# Substitutions in an antibody Fv against a Paenibacillaceae spore coat protein

The target is a spore coat protein from Paenibacillaceae: MDNRYGAHETCDLHEITAFKALCLTKSKTMQALVEDPELKALLQTDIEQSTRQLKELDSLLANSVH

The starting Fv, with heavy and light chains each numbered sequentially: VH: QVQLVQSGAEVKKPGASVKVSCKAFGYTDDDALTHWVRQAPGQGLEWVGWIYLGNGITNYAQKFQGRVTMTRDTSISTAYMELSRLRSDDTAVYYCARWELSYEFDLIWGQGTMVTVSS VL: DIQMTQSPSSVSASVGDRVTIACRASESILGVLNWYQQRPGKAPQLLIYAASRLQSGVPSRFSGSGSGTDFTLTINSLQPEDFATYYCQQIFDLPYTFGGGTKLEIK

Here is the predicted structure of the unmutated complex.
Amino acid sequence: MDNRYGAHETCDLHEITAFKALCLTKSKTMQALVEDPELKALLQTDIEQSTRQLKELDSLLANSVH
Amino acid sequence: QVQLVQSGAEVKKPGASVKVSCKAFGYTDDDALTHWVRQAPGQGLEWVGWIYLGNGITNYAQKFQGRVTMTRDTSISTAYMELSRLRSDDTAVYYCARWELSYEFDLIWGQGTMVTVSS
Amino acid sequence: DIQMTQSPSSVSASVGDRVTIACRASESILGVLNWYQQRPGKAPQLLIYAASRLQSGVPSRFSGSGSGTDFTLTINSLQPEDFATYYCQQIFDLPYTFGGGTKLEIK
């Protein structure tokens, strides 16, 4: 799993990961702000999917030279 | 270029309450969080809570539940933090910090308000 | 609560040195981590958000990296104005906890 990605792909992965992390933060904040339970549940689904995607991105970055 | 200006230093006795204000100058958006963070002398930073300026919903760290109240008055672009039943270990500089949710992450800090609690 | 552990608690260095500061979360925070600089007597200022993105106006000698639970702040070629205390903070889950801080002192 080591060195699967070069410097260019690693920089792109960092940008995508940072963007997704910010989006996740905003989704979690929005969930705390809404009172409608159906909307909260939809946000929870989005949060769970974004969390899985971030875990996958973290794994890809761990396979890079940092 | 938003600037946050906090109210002046306070000296209080144990058991009293303190209310610190945080006024925003410049372009502001009510789709924003105001965070409150404190720092005891010589110590690190401690998150107290946040208030959403749009509707006043709050979240407090468990340590402050029951003693802290955060409010805002959007007509004057001001957020407030009130801490009650003060004790000597509440002595700290209290900072506000503002994050506008409709923009890329940008966190602006106030200058801090020293609150001294002494017998 | 998510515990944030910084190391070292202090470091002495000279102008021009490269310094690395570590921050470890007690559970994965998926890169939702901020770094702050606090000069003596001043409010903290945001340096880095989302683990690796520099705040506008922050010099490029600062960089952040890491994922999951382990994060680093690196300062290349220290300048006199970099002698300050540095804090990490997770904003992944409430409450938004800070690390204990790392004081960077001039040698």
């Amino acid at each position: 799993m080591d060195n699967r990605y070069g410097a260019h792909e690693t920089c792109d992965l960092h940008e995508i990961t940072a963007f997704k992390a910010l989006c996740l933060t905003k989704s979690k904040t929005m969930q705390a702000l809404v009172e409608d339970p159906e909307l909260k549940a939809l946000l929870q689904t989005d949060i769970e999917q974004s969390t899985r995607q971030l875990k996958e991105l973290d794994s890809l970055l761990a396979n890079s030279v940092h | 270029q938003v600037q946050l200006v906090q109210s002046g230093a306070e000296v209080k006795k144990p058991g009293a309450s303190v209310k610190v204000s945080c006024k925003a100058f410049g372009y502001t958006d009510d789709d924003a969080l105001t965070h409150w963070v404190r720092q005891a002398p010589g110590q690190g930073l401690e998150w107290v809570g946040w208030i959403y300026l749009g509707n006043g919903i709050t979240n407090y760290a468990q340590k402050f539940q029951g003693r802290v109240t955060m409010t805002r008055d959007t007509s004057i672009s001001t957020a407030y933090m009130e801490l009650s039943r003060l004790r000597s270990d509440d002595t700290a500089v209290y900072y506000c910090a503002r994050w506008e949710l409709s923009y890329e992450f940008d966190l602006i800090w106030g200058q801090g308000t020293m609150v001294t609690v002494s017998s | 609560d998510i515990q944030m552990t910084q190391s070292p608690s202090s470091v002495s260095a000279s102008v021009g040195d490269r310094v690395t500061i570590a921050c470890r979360a007690s559970e994965s925070i998926l890169g939702v981590l901020n770094w702050y600089q606090q000069r003596p007597g001043k409010a903290p200022q945001l340096l880095i958000y989302a683990a690796s993105r520099l705040q506008s106006g922050v010099p490029s000698r600062f960089s952040g990296s890491g994922s999951g639970t382990d994060f680093t702040l690196t300062i290349n070629s220290l300048q006199p104005e970099d002698f300050a205390t540095y804090y990490c903070q997770q904003i992944f889950d409430l409450p938004y906890t800070f690390g204990g801080g790392t004081k960077l002192e001039i040698k």

All structures and effects on binding described here are computed, and none has been measured.

1. Heavy I57K with light F92L gives a predicted gain over the starting design. The isoleucine simply rests on target L33, whereas the lysine keeps that contact and adds a hydrogen bond to the backbone of target A32, a good use of a long aliphatic stem with a polar tip. At light 92, leucine preserves the backbone hydrogen bond to target K28, while its packing moves from target L24 to K28. Either change could be responsible, and both enter the template, the running best on which each candidate is built.

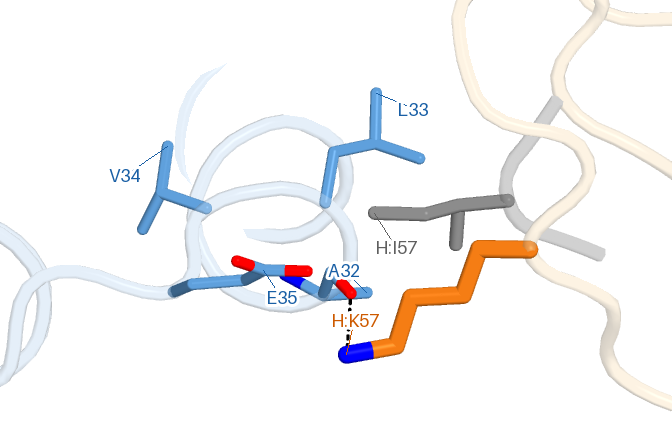
Heavy I57K near target A32, L33 and E35, with the old side chain in gray, the new one in orange and target residues in blue. The close-ups each come from a single predicted structure, whose polar contacts are dashed; the text goes by what most predictions agree on, which may be fewer bonds.

2. The candidate carrying heavy N59D and light L30T ranks lower than the template. Heavy 59 makes no consistent contact as either residue. Light L30, however, spans target T51, L54 and K55, and the shorter, more polar threonine reaches only L54. That thinner packing is a plausible cause, though heavy W99 also loses target T25, and light G68 its backbone hydrogen bond to target D58.

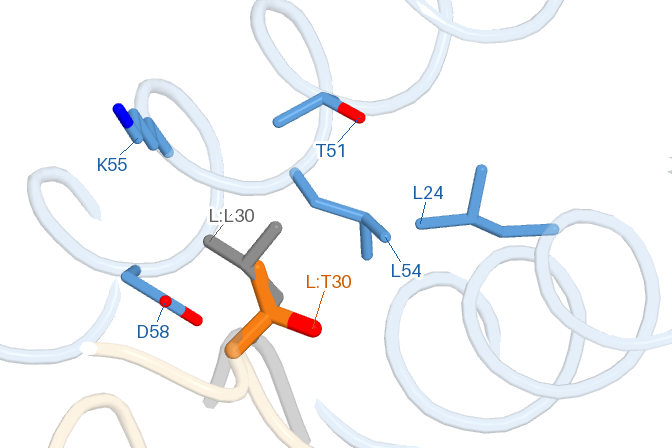
Light L30T beside target T51, L54 and K55.

3. With heavy K57D and heavy F105T, predicted binding is reduced. Aspartate still touches target L33 but lacks the lysine's reach and donor group, and the hydrogen bond to the target A32 backbone disappears. Threonine only grazes target L22, which the phenylalanine ring covered. Light I91 trades packing for a backbone hydrogen bond at target T25, apparently without making up the difference.

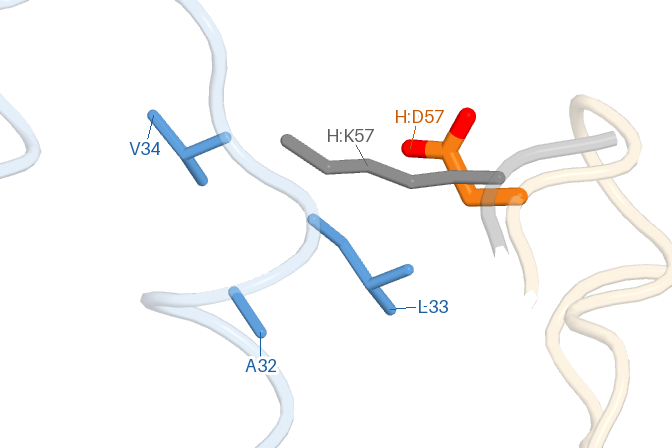
Heavy K57D with target A32, L33 and V34.

4. Pairing heavy Y52I with light Y49F brings a large predicted loss. In the template, heavy Y52 lies against target L33, while light Y49 only brushes target L22. The candidate cannot be placed reliably on the target, so there are no new contacts to compare. Removing the ring at heavy 52 looks more disruptive than removing a peripheral hydroxyl, but that is an inference.

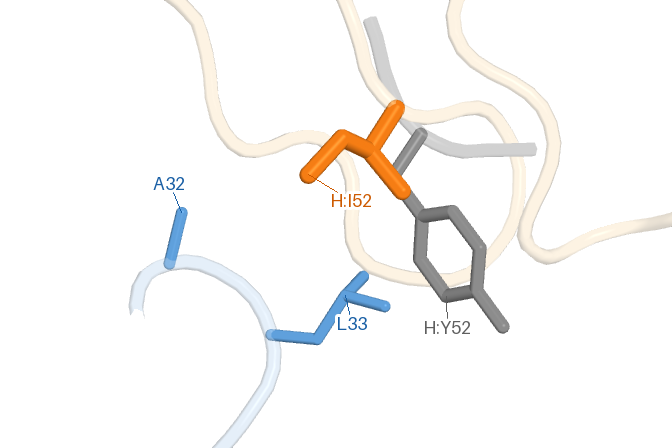
Heavy Y52I next to target A32 and L33.

5. Predicted binding is improved by heavy N55R together with light A50M. The arginine hydrogen-bonds to the backbone of target L33, which asparagine hardly reached. At light 50, alanine touched only target A18, whereas methionine extends across A18, A21, L22 and T25. A flexible, nonpolar side chain seems well matched to this largely apolar helix face. Light R53 also picks up target F19, and the candidate becomes the template.

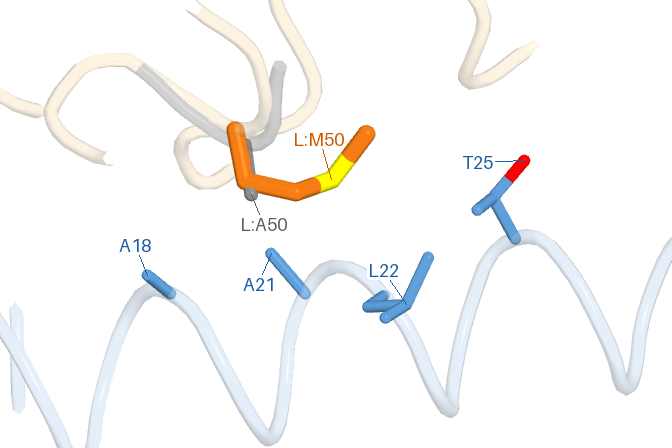
Light A50M against target A18, A21, L22 and T25.

6. Heavy L101H plus light M50R ranks far lower. Heavy L101 supplied packing against target T29 and a backbone hydrogen bond to target K26, and histidine keeps neither. The arginine lies along target A18, F19 and L22, giving up A21 and T25 and bringing a charge to a nonpolar patch. The Fv shifts on the target, and heavy W99 and Y103 lose their hold on target K26 as well. Either substitution could start that rearrangement.

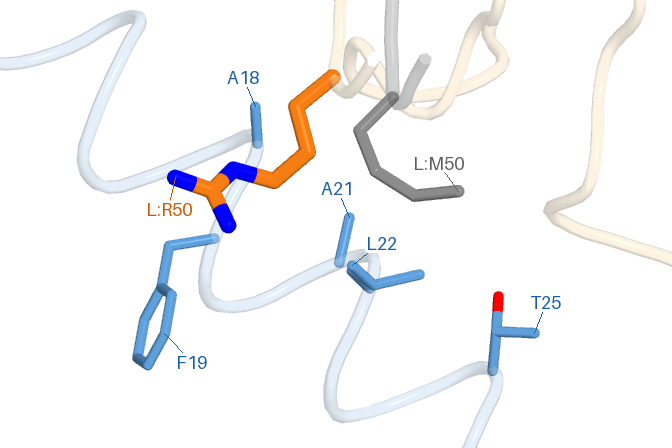
Light M50R among target A18, F19, A21, L22 and T25.

7. Restoring two starting residues, through heavy K57I and light M50A, produces a large predicted loss. Isoleucine retains target L33 but has no side-chain donor for the target A32 backbone, and alanine falls back to target A18 alone. The backbone hydrogen bond from heavy L101 to target K26 goes too. This argues that the lysine, the methionine or both matter to the template.

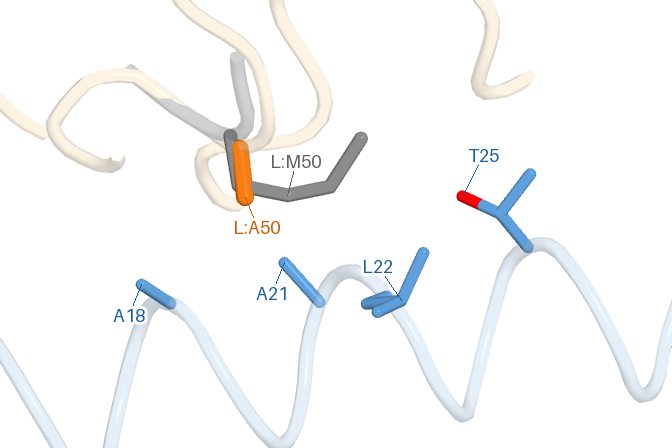
Light M50A facing target A18, A21, L22 and T25.

8. Light V32L and light R53F together reduce predicted binding. Leucine keeps target A21 but exchanges T25 for L24, while phenylalanine holds the arginine's contacts with target A18 and F19 and adds E15. Nearby, light L92 loses target L24, and light I91 its backbone hydrogen bond to target T25. The larger residue at light 32 may crowd its neighbours, and a phenyl ring is probably a poor partner for the target's glutamate.

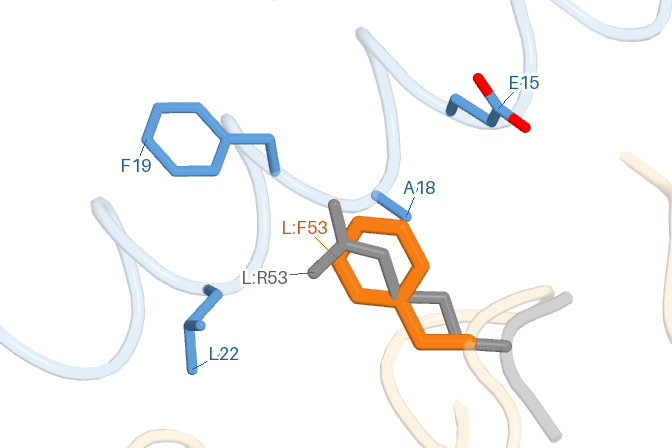
Light R53F alongside target E15, A18 and F19.

9. Light R53N with light I91T leaves predicted binding essentially unchanged, so the template stands. Asparagine gives up target F19 and scarcely reaches A18, and light 91 no longer hydrogen-bonds to target T25. Light L92 regains a backbone hydrogen bond to target K28, which may compensate. Alternatively, the lost contacts may be worth little.

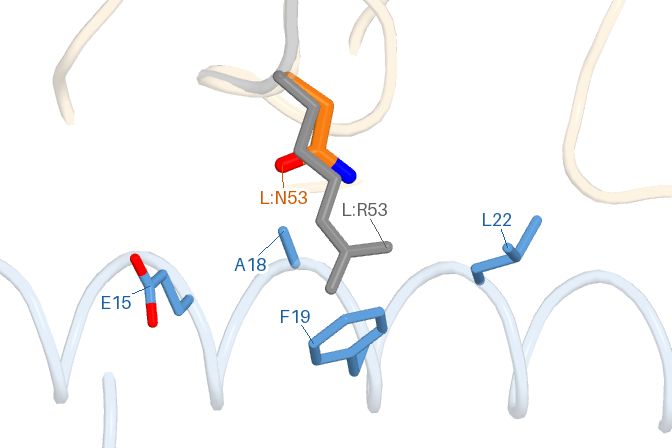
Light R53N near target E15, A18 and F19.

10. A large predicted loss follows from heavy W99Y and light M50R. The template's tryptophan sits against target T25 and K26, next to the patch covered by the methionine, so both substitutions affect the same helix. No trustworthy arrangement of the complex emerges. Arginine at light 50 has now appeared in two large losses, which casts suspicion on it, though each time a CDR-H3 contact residue changes with it.

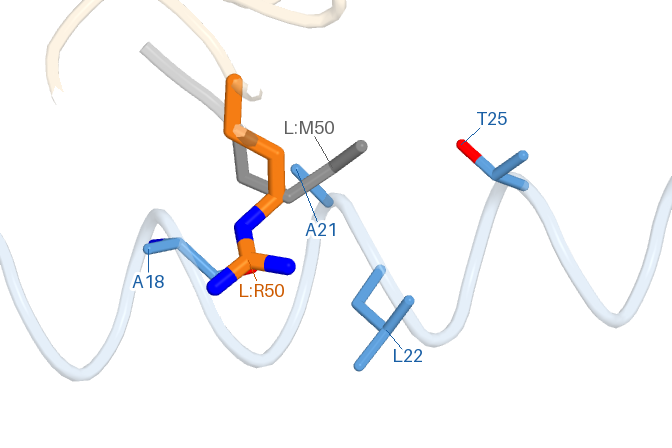
Light M50R with target A18, A21, L22 and T25.

11. The combination of light L30H and light R53K ranks about level with the template and is not kept. Histidine maintains the packing on target T51 and L54, adds K55 and hydrogen-bonds to D58. Lysine holds target A18 but lets go of F19. Set beside the threonine of candidate 2, this suggests that light 30 can accept polarity if the side chain is large enough to span its site.

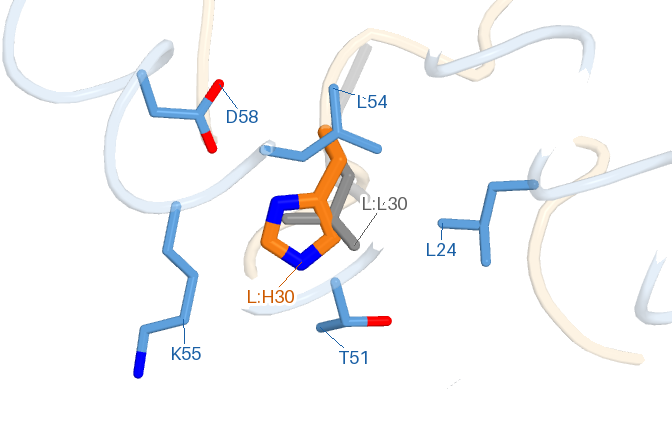
Light L30H beside target T51, L54, K55 and D58.

12. For heavy L33F with light S28N, the result is a predicted loss. Phenylalanine keeps target T29 and also reaches the target's own L33, while light 28 stays at the fringe, near target K55 and D58. These local contacts do not explain the outcome. Elsewhere, heavy W99 loses target K26, light V32 loses target T25 and light R53 loses target F19, so the bulkier ring may disturb how the Fv seats.

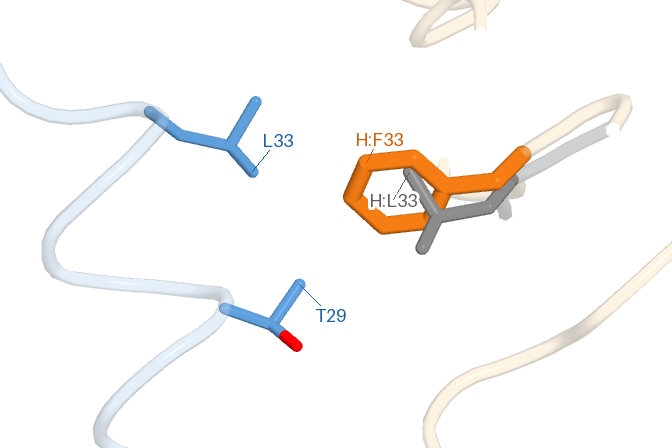
Heavy L33F against target T29 and L33.

13. Predicted binding is sharply reduced with heavy W99N and light M50W. Asparagine makes no lasting contact where the indole met target T25 and K26. Tryptophan at light 50 touches only target L22, perhaps because a rigid ring cannot follow the helix as methionine does. Heavy L33, Y103 and F105 also lose their respective contacts with target T29, K26 and L22, so the damage spreads well beyond the substituted sites.

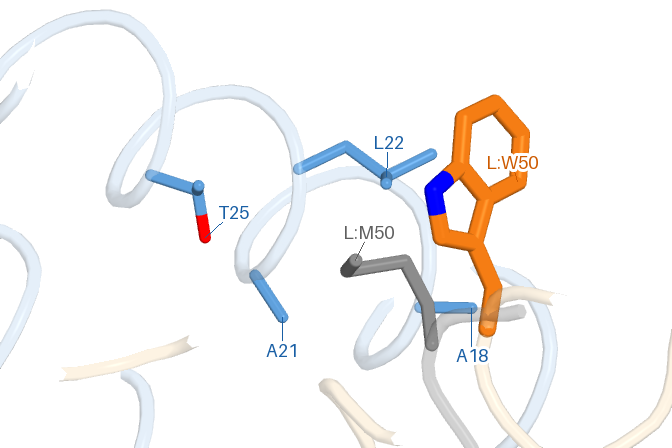
Light M50W by target A18, A21, L22 and T25.

14. Heavy R55G and light R53H make no appreciable difference to predicted binding, and the template is retained. Glycine forfeits the hydrogen bond to the target L33 backbone, and histidine contacts target A18 without reaching F19. Both arginines therefore look dispensable. That points toward light M50 as the more important half of candidate 5, although no candidate tests it alone.

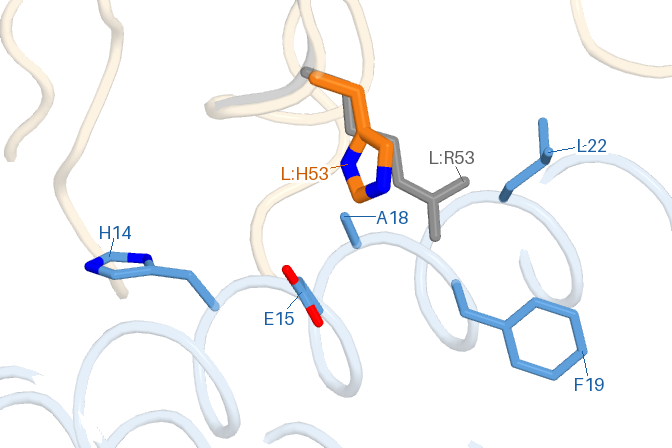
Light R53H near target H14, E15, A18 and F19.

15. Heavy E104R combined with light R53N ranks lower. The glutamate sits just within reach of target L22 and K26, and arginine remains marginally in touch with K26. Asparagine again withdraws from target F19. Since light R53N was tolerated in candidate 9, the likelier cause is the charge reversal, which puts a positive group near a target lysine. Heavy W99 also loses that lysine, and light S67 loses target L61.

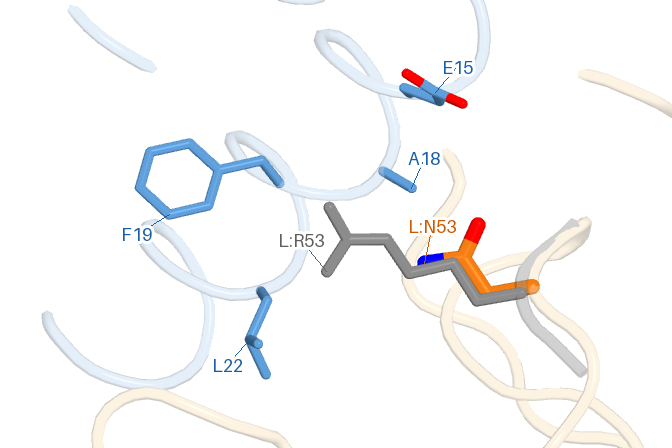
Light R53N with target E15, A18, F19 and L22.

16. With light M50F and light L92D, the candidate ranks far below the template. Its position on the target is too uncertain to interpret, so any explanation rests on the old contacts. Phenylalanine may be too rigid for the methionine's site between target A18 and T25. Aspartate could in principle pair with target K28, but it lacks the nonpolar surface that leucine laid against target L24 and K28.

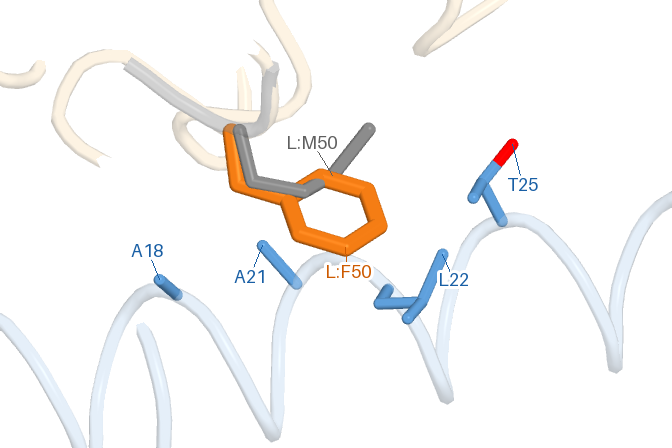
Light M50F, with the candidate laid onto the template's pose, beside target A18, A21, L22 and T25.

17. Predicted binding is about the same after light G31A and light L92Y, and neither is carried forward. Alanine only skims target T17 and A21. With tyrosine, light 92 makes a backbone hydrogen bond to target K28 in place of the leucine's packing. Light S67 gains a hydrogen bond to target D58, while light V32 loses target A21 and T25, so the changes may roughly cancel.

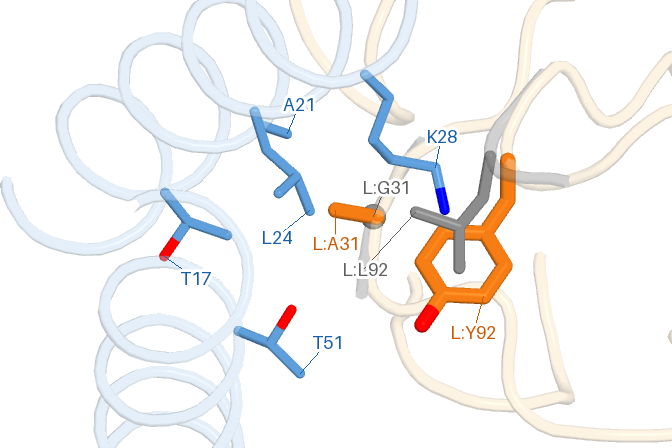
Light L92Y and light G31A among target T17, A21, L24 and K28.

18. Heavy F105Y with light L94P ranks higher and becomes the template. Tyrosine lies on target L22 as phenylalanine did, and light 94 has no stable contact before or after, so the direct contacts do not explain the predicted gain. Around them, heavy E104 settles against target L22 and light L92 hydrogen-bonds through its backbone to target K28, while light V32 and I91 lose target T25 and heavy K57 loses target L33. Proline may stiffen CDR-L3, or the hydroxyl may adjust CDR-H3, but their effects cannot be separated.

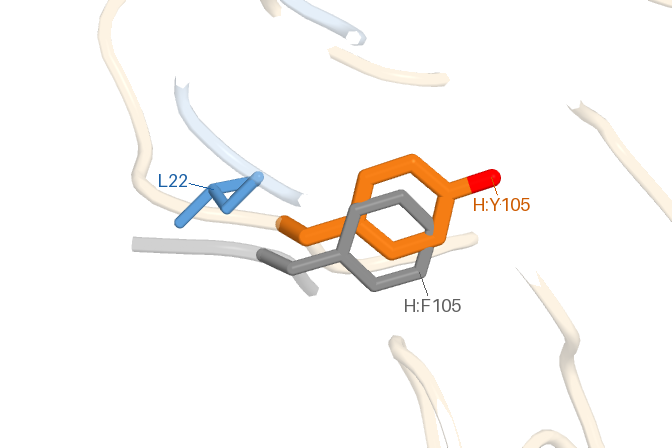
Heavy F105Y next to target L22.

Candidate 18 is the best design overall: VH: QVQLVQSGAEVKKPGASVKVSCKAFGYTDDDALTHWVRQAPGQGLEWVGWIYLGRGKTNYAQKFQGRVTMTRDTSISTAYMELSRLRSDDTAVYYCARWELSYEYDLIWGQGTMVTVSS VL: DIQMTQSPSSVSASVGDRVTIACRASESILGVLNWYQQRPGKAPQLLIYMASRLQSGVPSRFSGSGSGTDFTLTINSLQPEDFATYYCQQILDPPYTFGGGTKLEIK

It carries heavy N55R, I57K and F105Y with light A50M, F92L and L94P. It ranks far higher than the starting Fv, and its interface is modelled with moderate confidence.

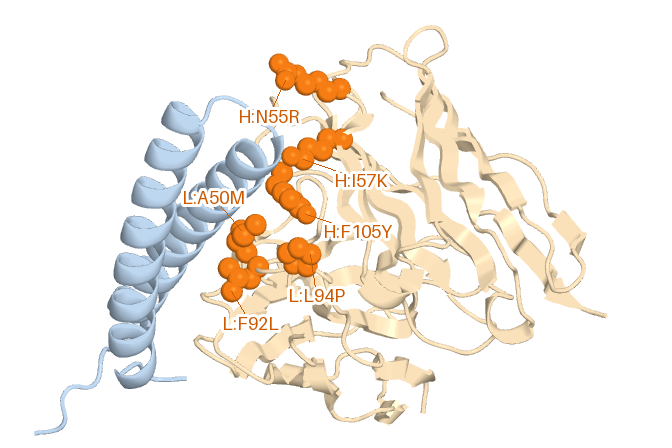
The whole final complex, with the target in pale blue, the Fv in pale orange and side chains that differ from the start as orange spheres.

The predictions favor a binder that covers the target's helix face at A18, A21, L22 and T25 with a flexible, nonpolar side chain. Methionine at light 50 does this, flanked by light V32 on target A21 and an aromatic ring at heavy 105 on target L22. Further along, they favor keeping heavy W99 against target K26 and heavy L101 against target T29, with the CDR-H3 backbone hydrogen-bonding to that lysine. Around target A32 and L33, the preferred arrangement is aromatic packing from heavy W50 and Y52, plus a long hydrogen-bond donor such as lysine at heavy 57.

On the light chain, the favored design also has enough bulk at position 30 to span target T51 and L54, with light L92 and a salt bridge from light D93 engaging target K28, followed by proline at light 94. Heavy 55 appears tolerant, even though its arginine ends up paired with target E35, and light 53 accepts several polar residues.

The predictions disfavor alanine, arginine or aromatic rings at light 50, smaller residues in place of the aromatics at heavy 52, 99 and 105, and extra bulk at heavy 33 or light 32. They also count against aspartate at heavy 57 or light 92, and a positive charge at heavy 104 near target K26. Because every candidate changes two residues, these preferences are inferences, and they are firmest at light 50, where the pattern recurs with different partners.